# Reshaping a nanobody against an RNA 2',3'-cyclic phosphodiesterase

A tryptophan sits in a loop of the RNA 2',3'-cyclic phosphodiesterase from Nocardiaceae, beside helical stretches that mix small hydrophobic residues with arginines. This surface was the target for a nanobody, which a script altered by making each set of replacements on the current lead, the best design so far. Nobody measured binding: every structure and outcome here was computed.

Target sequence: MVQSVELLLDDAAEAEVRRQWRLLAEAGVHSPASDHRPHVTLGVARQIWPRIEQALGALEFRPVPARLGGLLVFGARNPILVRSVVPSEALLDLHQRVFSVLAPCPGVPANVRPDAWTPHVTLARRVKPQQIGEAVHAVATDRDFPATFVGIRRWDGDRRRDWPVADRDEAR

Starting nanobody: QVQLVESGGGLVQAGGSLRLSCAASGFTVSGSFAAWYRQAPGKEREWVAAIFGSDDETKYADSVKGRFTISRDNAKNTVYLQMNSLKPEDTAVYYCYVPKKKTYWGQGTQVTVSA

Predicted starting complex, target first:
Amino acid sequence: MVQSVELLLDDAAEAEVRRQWRLLAEAGVHSPASDHRPHVTLGVARQIWPRIEQALGALEFRPVPARLGGLLVFGARNPILVRSVVPSEALLDLHQRVFSVLAPCPGVPANVRPDAWTPHVTLARRVKPQQIGEAVHAVATDRDFPATFVGIRRWDGDRRRDWPVADRDEAR
Amino acid sequence: QVQLVESGGGLVQAGGSLRLSCAASGFTVSGSFAAWYRQAPGKEREWVAAIFGSDDETKYADSVKGRFTISRDNAKNTVYLQMNSLKPEDTAVYYCYVPKKKTYWGQGTQVTVSA
């Protein structure tokens, strides 16, 4: 399992992503379950050490205005359908700060490096190739739409727990 | 205004030493995570060394372990990278990074190690 640092959306944007999850499920496409939270993965490692946890908690964070954009498909064998995030300067800066703290950790994948990161919200996983057109049709939008990133969470994939990124006194 | 300025690079023969400095202004490096990165032409920027804010413990990439030392001088608000036993493959632009605040990449300082 993996350890991740994830951005969370404002309530309205979260509701819109969940609506798109429901539309995909109604079309027979594997969308995340309702007890999952829409998010943008800022960084991933196999293990995040306590000193790195402290450094993440010390990062300055303010809400980041954003726009959710067009659809992307990742992978060929097990396609993943995602909603892109317009890579604003503020978002790229925050991502670079989080990555720089995580870089010493083991198992940081190449696709979270600043020069290789595609910001996105996952809409569906294991989309069969023949379903891609139908999936895109179900959730395509004519324009990007607004969002605000209002928080950062840590996700512990081994224990299936999350908590807000904060100093040691605020961690759970 | 937040700024990081790297200095101390130059041309040195293999086996030589250099000390890089990263002077911070507009914020304090004391108690902060700090790191050095480097980028050679045509290659991706890679992490080199880190110093942790909580206990000043250090970590190093395998390629530099035993040869490089990261340190911090809180009175001068400066982070250092002491580079010993330099090799041609250490040739790169070196960047200091303190991710606590918004956008801290400086211009970098060039290190060139001749055979």
């Amino acid at each position: 399992m993996v350890q991740s640092v994830e951005l969370l959306l404002d309530d309205a944007a979260e509701a819109e992503v969940r609506r798109q999850w429901r539309l995909l499920a109604e079309a027979g496409v594997h969308s995340p379950a309702s007890d999952h939270r829409p998010h943008v993965t800022l960084g991933v490692a196999r293990q995040i050490w306590p000193r790195i946890e402290q450094a993440l908690g010390a990062l300055e964070f303010r809400p980041v205005p954003a726009r959710l954009g067009g659809l992307l498909v990742f992978g060929a064998r097990n396609p993943i359908l995602v909603r892109s995030v317009v890579p604003s300067e503020a978002l790229l800066d925050l991502h670079q700060r989080v990555f720089s703290v995580l870089a010493p950790c083991p198992g940081v994948p190449a696709n979270v490096r600043p020069d290789a990161w595609t910001p996105h919200v996952t809409l569906a996983r294991r989309v069969k190739p023949q379903q891609i057109g139908e999936a895109v049709h179900a959730v395509a939008t004519d324009r990007d739409f607004p969002a605000t990133f209002v928080g950062i969470r840590r996700w512990d994939g081994d224990r299936r727990r999350d908590w807000p990124v904060a100093d040691r006194d605020e961690a759970r | 205004q937040v700024q990081l300025v790297e200095s101390g690079g130059g041309l040195v023969q293999a086996g030589g030493s250099l000390r890089l400095s990263c002077a911070a202004s507009g914020f304090t490096v004391s108690g902060s995570f700090a790191a050095w990165y480097r980028q050679a032409p045509g290659k991706e920027r890679e992490w080199v060394a880190a110093i942790f804010g909580s206990d000043d413990e250090t970590k190093y990439a395998d390629s530099v372990k035993g040869r490089f030392t990261i340190s911090r001088d809180n009175a001068k608000n400066t982070v250092y990278l002491q580079m010993n036993s330099l090799k041609p493959e250490d040739t790169a632009v070196y960047y200091c990074y303190v991710p606590k605040k918004k956008t801290y990449w400086g211009q970098g300082t060039q290190v060139t190690v001749s055979a």

Numbering runs sequentially along each chain, without an antibody scheme. In the starting model, the binder's CDR2 loop faced target Trp49, Arg51 and Ile52, CDR1 met Ala55 and Val101, and CDR3 lay along the target helix carrying Arg97 and Ser100.

Design 1. Phe52→Leu + Lys59→Val, both in CDR2, was predicted to bind far more tightly than the start. Leu52 kept the phenylalanine's contacts with target Arg51 and Ile52. Lys59 had rested on target Trp49, whereas valine touched both Trp49 and Pro104. A compact hydrophobic group plausibly suited those rings better than a charged chain, though neither replacement was tested alone. This became the current lead.

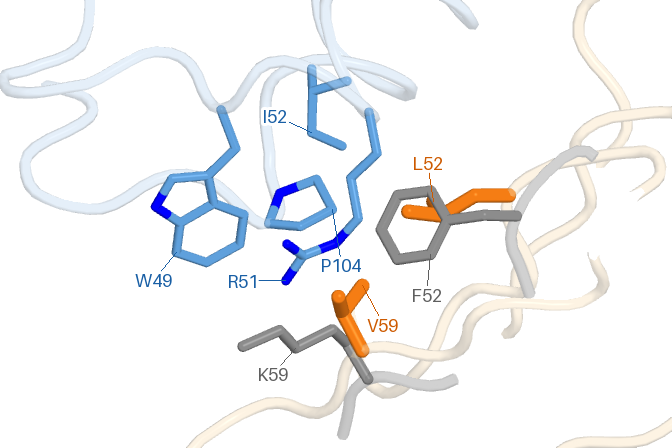
Phe52→Leu + Lys59→Val by target Trp49, Arg51, Ile52 and Pro104, with old side chains gray, new ones orange and target residues blue. Each close-up shows one of several predicted models, with close polar atoms joined by dashes; the text follows the consensus of the predictions, so the two can differ.

Design 2. With Tyr97→Glu + Thr103→Gly in CDR3, predicted binding was far weaker than the current lead's. Tyr97 had hydrogen-bonded to target Ser100, and Thr103 to target Asp93. The variant could not be placed reliably, perhaps because a new charge and a flexible glycine gave the helix little to rest against.

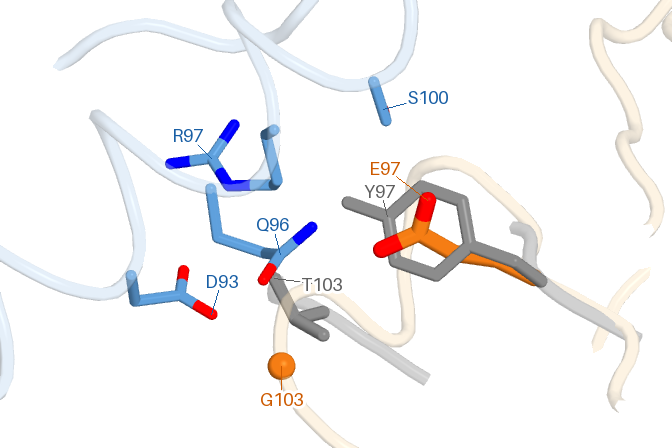
Tyr97→Glu + Thr103→Gly, overlaid on the earlier pose, near target Asp93 and Ser100.

Design 3. Pro99→Met + Lys100→Tyr was also predicted to bind far more weakly, with no dependable placement. In CDR3, Pro99 had nestled against target Leu59, Arg97 and Val101, while Lys100 made a backbone hydrogen bond to that arginine. Either bulkier newcomer could have disturbed the loop.

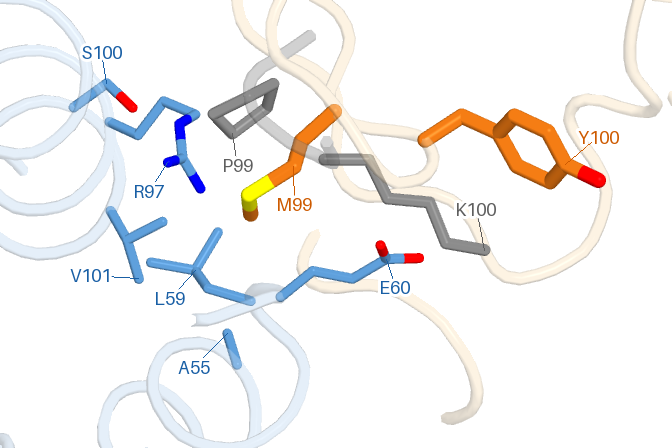
Pro99→Met + Lys100→Tyr, overlaid on the earlier pose, near target Leu59, Glu60 and Arg97.

Design 4. Val59→Glu + Pro99→Arg weakened predicted binding sharply and left the pose uncertain. Both put charges where the binder had made nonpolar contacts: Val59 with target Trp49 and Pro104, and Pro99 with target Leu59 and Val101. Burying a charge without a partner is costly, a likely explanation here.

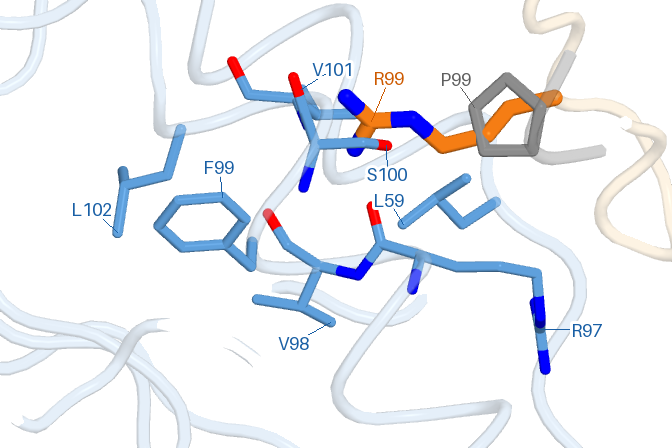
Pro99→Arg, overlaid on the earlier pose, among target Leu59, Arg97 and Val101.

Design 5. The nanobody carrying Phe33→His + Lys102→Arg was expected to bind much more weakly, and no convincing complex emerged. Phe33 in CDR1 had covered target Ala55, Ser100 and Val101, while Lys102 in CDR3 only grazed the target. That makes the smaller, more polar histidine the likelier cause, though an unproven one.

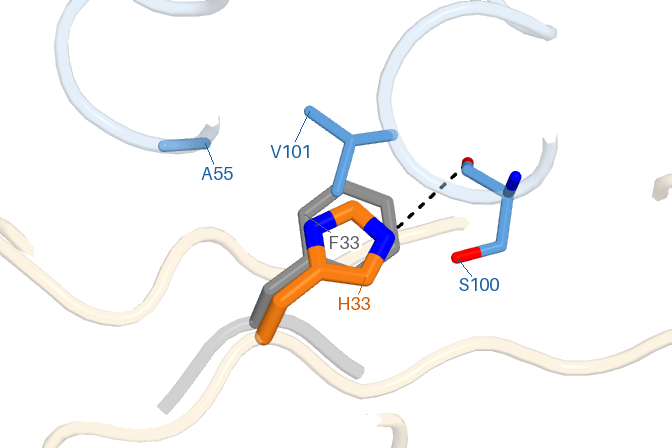
Phe33→His beside target Ala55, Ser100 and Val101.

Design 6. Phe33→Tyr + Glu57→Arg + Pro99→Ile gave far weaker predicted binding and no trustworthy pose. Glu57 in CDR2 had formed a salt bridge with target Arg51, which another arginine might repel. Two hydrophobic contacts around target Val101 were altered too, so the cause remained open.

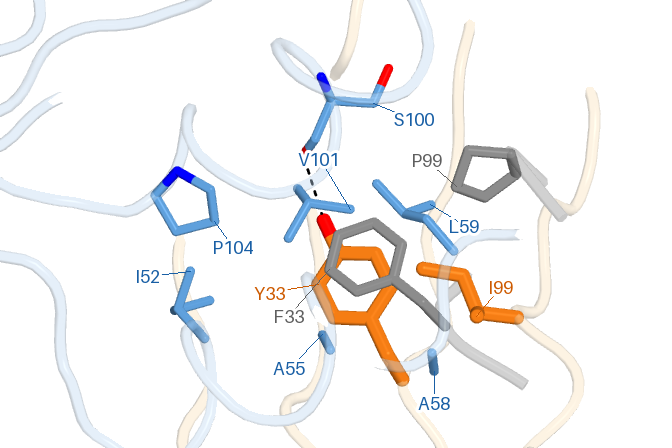
Phe33→Tyr + Pro99→Ile near target Ala55, Leu59 and Val101.

Design 7. Leu52→Ile left predicted binding about the same. Isoleucine lay against target Arg51 and Ile52 just as leucine had, suggesting that the side chain's branch point mattered little here. The current lead kept its leucine.

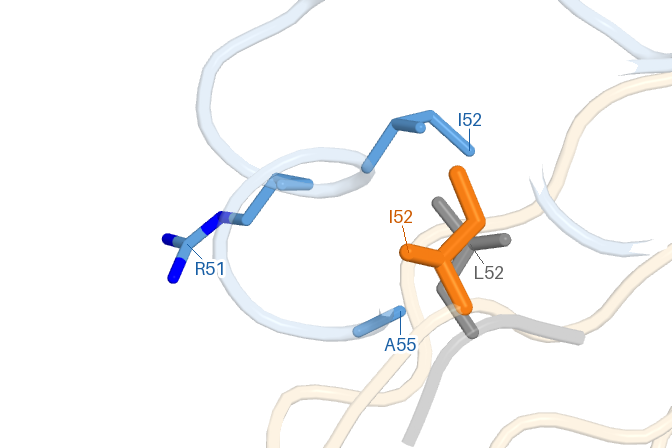
Binder Leu52→Ile next to target Arg51, Ile52 and Ala55.

Design 8. Pro99→Leu + Thr103→Val was predicted to bind far more weakly. Valine resembles threonine in shape but lacks the hydroxyl that had bonded to target Asp93, and leucine restrains a loop less than proline. With the variant's position unresolved, contacts could not show why the pair fared poorly in this background.

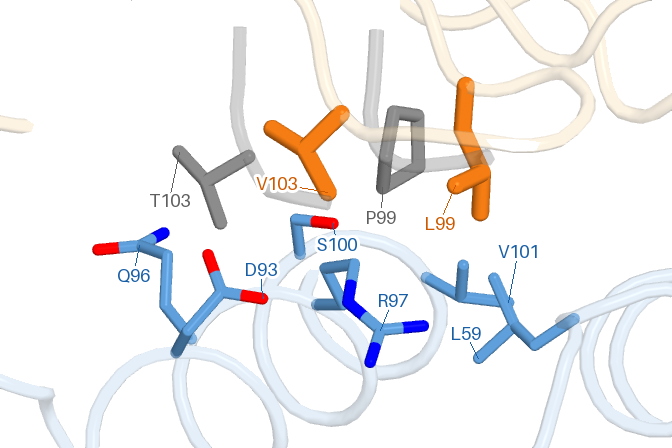
Pro99→Leu + Thr103→Val, overlaid on the earlier pose, near target Leu59, Asp93 and Arg97.

Design 9. Phe33→Ile alone made predicted binding much weaker, and the nanobody found no reliable position. Isoleucine is hydrophobic too, so the patch formed by target Ala55, Ser100 and Val101 seemed to need more than oiliness, perhaps the reach and flat face of a phenyl ring.

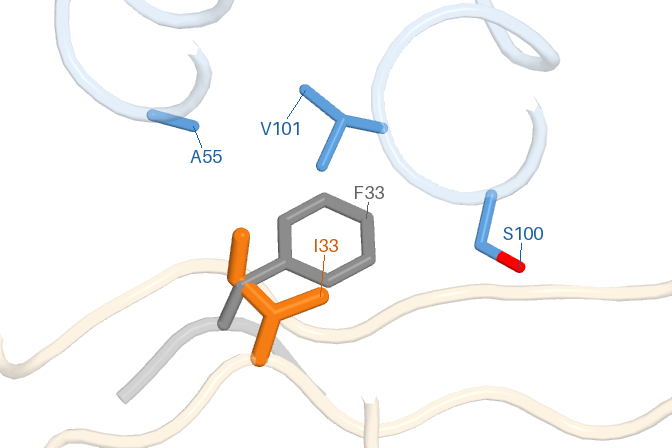
Phe33→Ile facing target Ala55, Ser100 and Val101.

Design 10. For Leu52→Ile + Val59→Leu, predicted binding was essentially unchanged. The binder's new Leu59 kept target Trp49 and Pro104 and also reached target Ile52, which binder position 52 stopped touching. One contact may simply have offset the other. Neither replacement was kept.

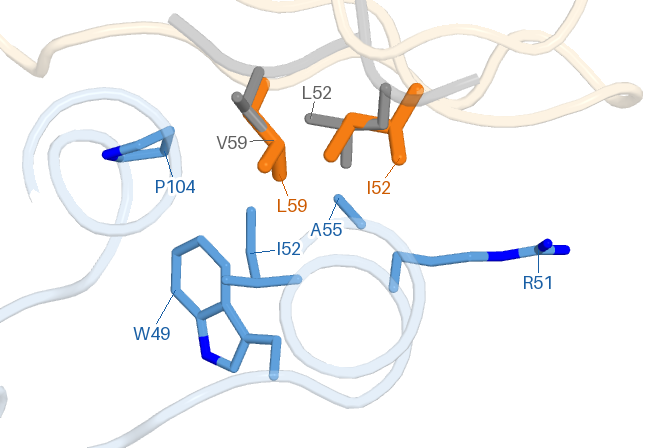
Binder Leu52→Ile + Val59→Leu with target Trp49, Arg51, Ile52 and Pro104.

Design 11. Leu52→Phe + Tyr97→Met + Lys102→Pro was predicted to bind more weakly. Methionine still touched target Ser100 but lost tyrosine's hydrogen bond to it. Phenylalanine retained leucine's partners, and proline, like lysine, only brushed target Asp93 and Arg97. The contacts did not single out a cause.

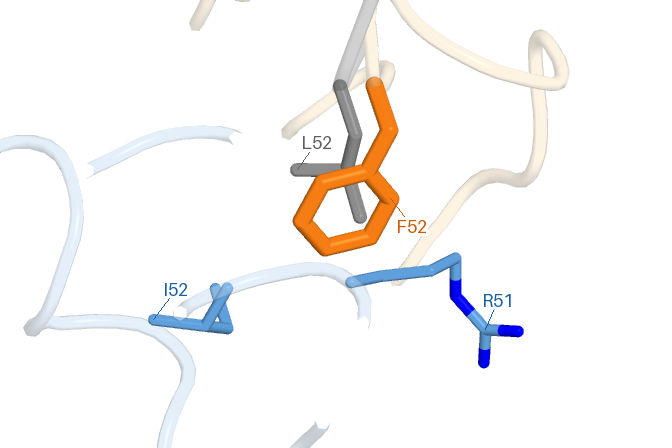
Leu52→Phe against target Arg51 and Ile52.

Design 12. After Tyr97→His + Pro99→Asp, modelled binding was far weaker and the arrangement unclear. Histidine shortened the side chain that had reached target Ser100. Aspartate brought a charge to the spot facing target Leu59 and Val101, probably a poor match despite the nearby target Arg97.

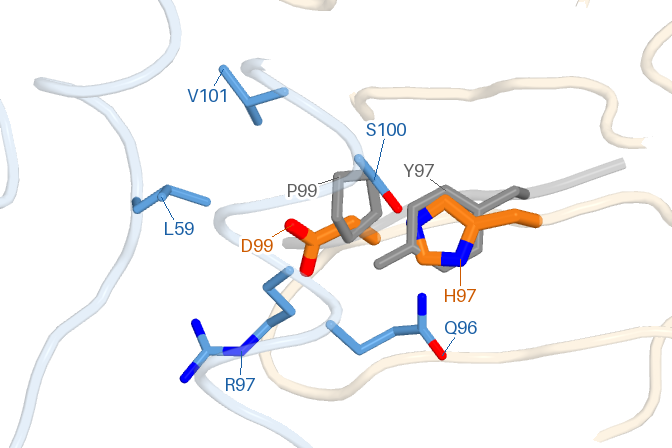
Tyr97→His + Pro99→Asp near target Leu59, Arg97, Ser100 and Val101.

Design 13. Lys102→Val was predicted to bind more weakly, although neither side chain did more than skim the target. Elsewhere, binder Tyr97 lost its hydrogen bond to target Ser100 and binder Thr103 its backbone bond to target Asp93, while binder Lys101 and Trp105 gained contacts. Valine may have acted indirectly, by shifting CDR3.

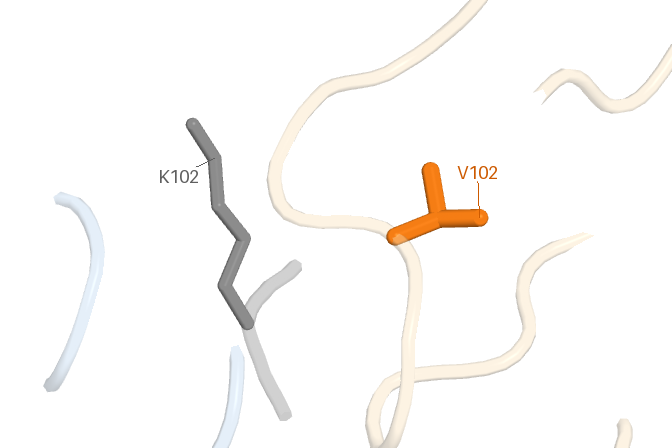
Lys102→Val, with the earlier binder superimposed on the new pose.

Design 14. Phe33→Trp led to far weaker predicted binding, without a credible pose. Tryptophan preserved aromatic character, but its double ring was probably too large for the place phenylalanine had occupied over target Ala55 and Val101.

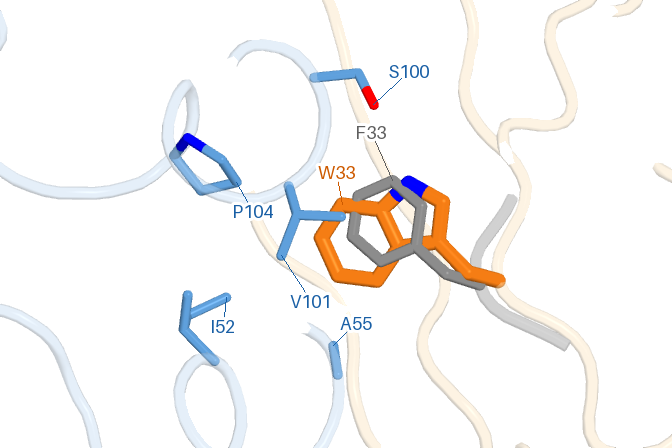
Phe33→Trp among target Ile52, Ala55, Val101 and Pro104.

Design 15. Phe33→Leu + Leu52→Phe + Pro99→Leu was expected to bind far more weakly, and its placement was doubtful. Contacts in all three loops were altered together. Losing the ring over target Ala55 and Val101 may have been enough, judging from design 9.

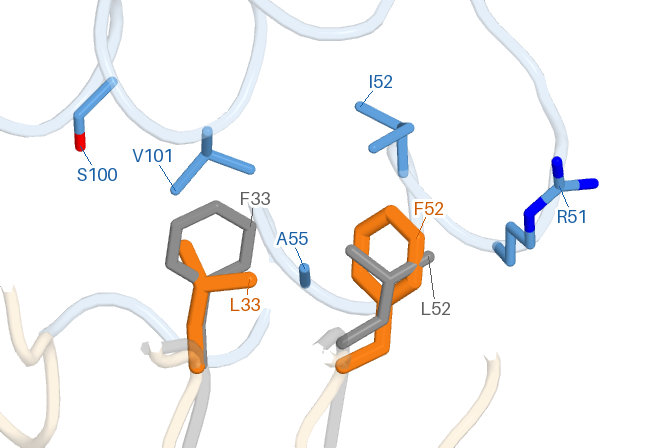
Phe33→Leu + Leu52→Phe, overlaid on the earlier pose, near target Arg51, Ala55 and Val101.

Design 16. Glu57→Trp was predicted to bind more tightly. Glutamate's salt bridge to target Arg51 disappeared, but tryptophan still lay against that arginine and also reached target Trp49. An indole offers a broad face to both arginine and aromatic side chains, which apparently outweighed the lost charge pair and binder Leu52's lost contact with target Ile52. This became the current lead.

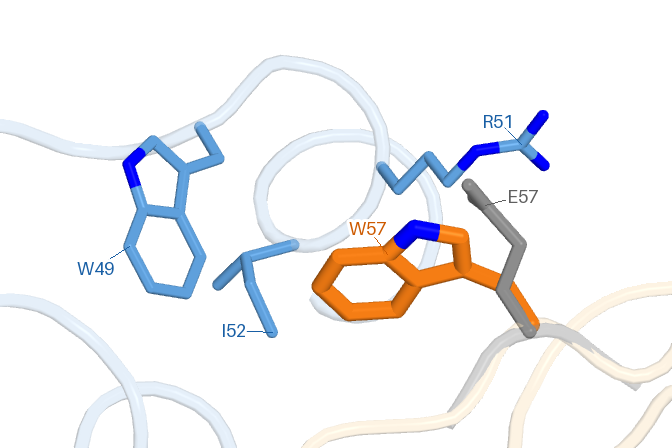
Glu57→Trp beside target Trp49, Arg51 and Ile52.

Design 17. Trp57→Asp + Pro99→Leu made predicted binding far weaker than the new lead's, with no settled pose. Aspartate restored a negative charge but removed the ring spanning target Trp49 and Arg51. Its effect could not be separated from that of the CDR3 replacement.

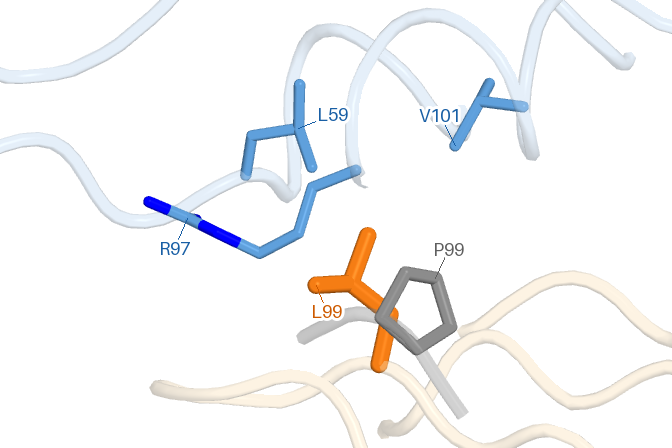
Pro99→Leu with target Leu59, Arg97 and Val101.

Design 18. With Tyr97→Thr + Pro99→Leu + Thr103→Val, the nanobody was predicted to bind more tightly, and all three were kept. Tyr97 had touched target Gln96 and Ser100, whereas Thr97 made no lasting contact. Leu99 retained target Leu59 and Arg97 but not Val101, and Val103 gave up the hydrogen bonds to target Asp93 while resting on Gln96 and Arg97. Design 8 had contained the same leucine and valine, but neither Thr97 nor Trp57. The smaller threonine may have let CDR3 resettle, or the tryptophan may have steadied the complex.

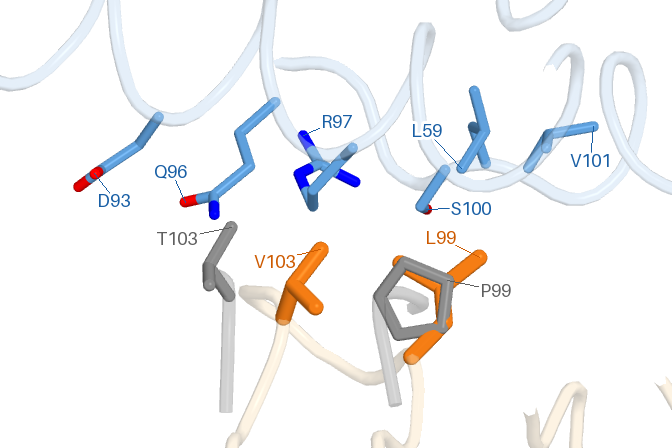
Pro99→Leu + Thr103→Val alongside target Leu59, Asp93, Gln96 and Arg97.

Design 18 was the best overall, predicted to bind far more tightly than the start, with a confidently modelled interface. It carried Phe52→Leu + Glu57→Trp + Lys59→Val + Tyr97→Thr + Pro99→Leu + Thr103→Val.

Final nanobody: QVQLVESGGGLVQAGGSLRLSCAASGFTVSGSFAAWYRQAPGKEREWVAAILGSDDWTVYADSVKGRFTISRDNAKNTVYLQMNSLKPEDTAVYYCTVLKKKVYWGQGTQVTVSA

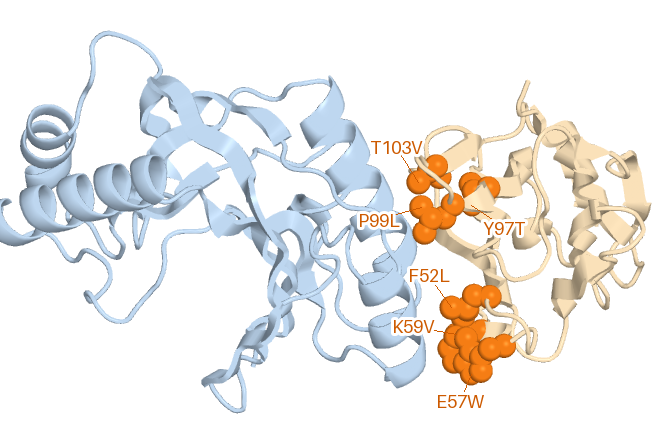
The final complex, with the target pale blue, the binder pale orange and side chains that differ from the start as orange spheres.

As for what this target wants, the predictions favored well-fitted hydrophobic side chains on all three loops. In CDR1, they preferred phenylalanine at position 33, over target Ala55 and Val101. In CDR2, they favored tryptophan at 57 against target Trp49 and Arg51, valine or leucine at 59 against target Trp49 and Pro104, and leucine or isoleucine at 52. Salt bridges from binder Glu44 and Asp55 to target Arg113 and Arg51 completed this part of the interface, along with binder Trp47 on target Pro104, though none of these was varied.

In CDR3, the predictions favored Leu99 and Val103 around target Arg97, but only in the company of Thr97 and Trp57, so those four are best treated as a set. They argued against replacing Phe33, even with another hydrophobic residue, and against valine at the seemingly idle position 102. Charged residues at binder positions 59, 97 and 99 also looked unfavorable, although that evidence came only from combined replacements.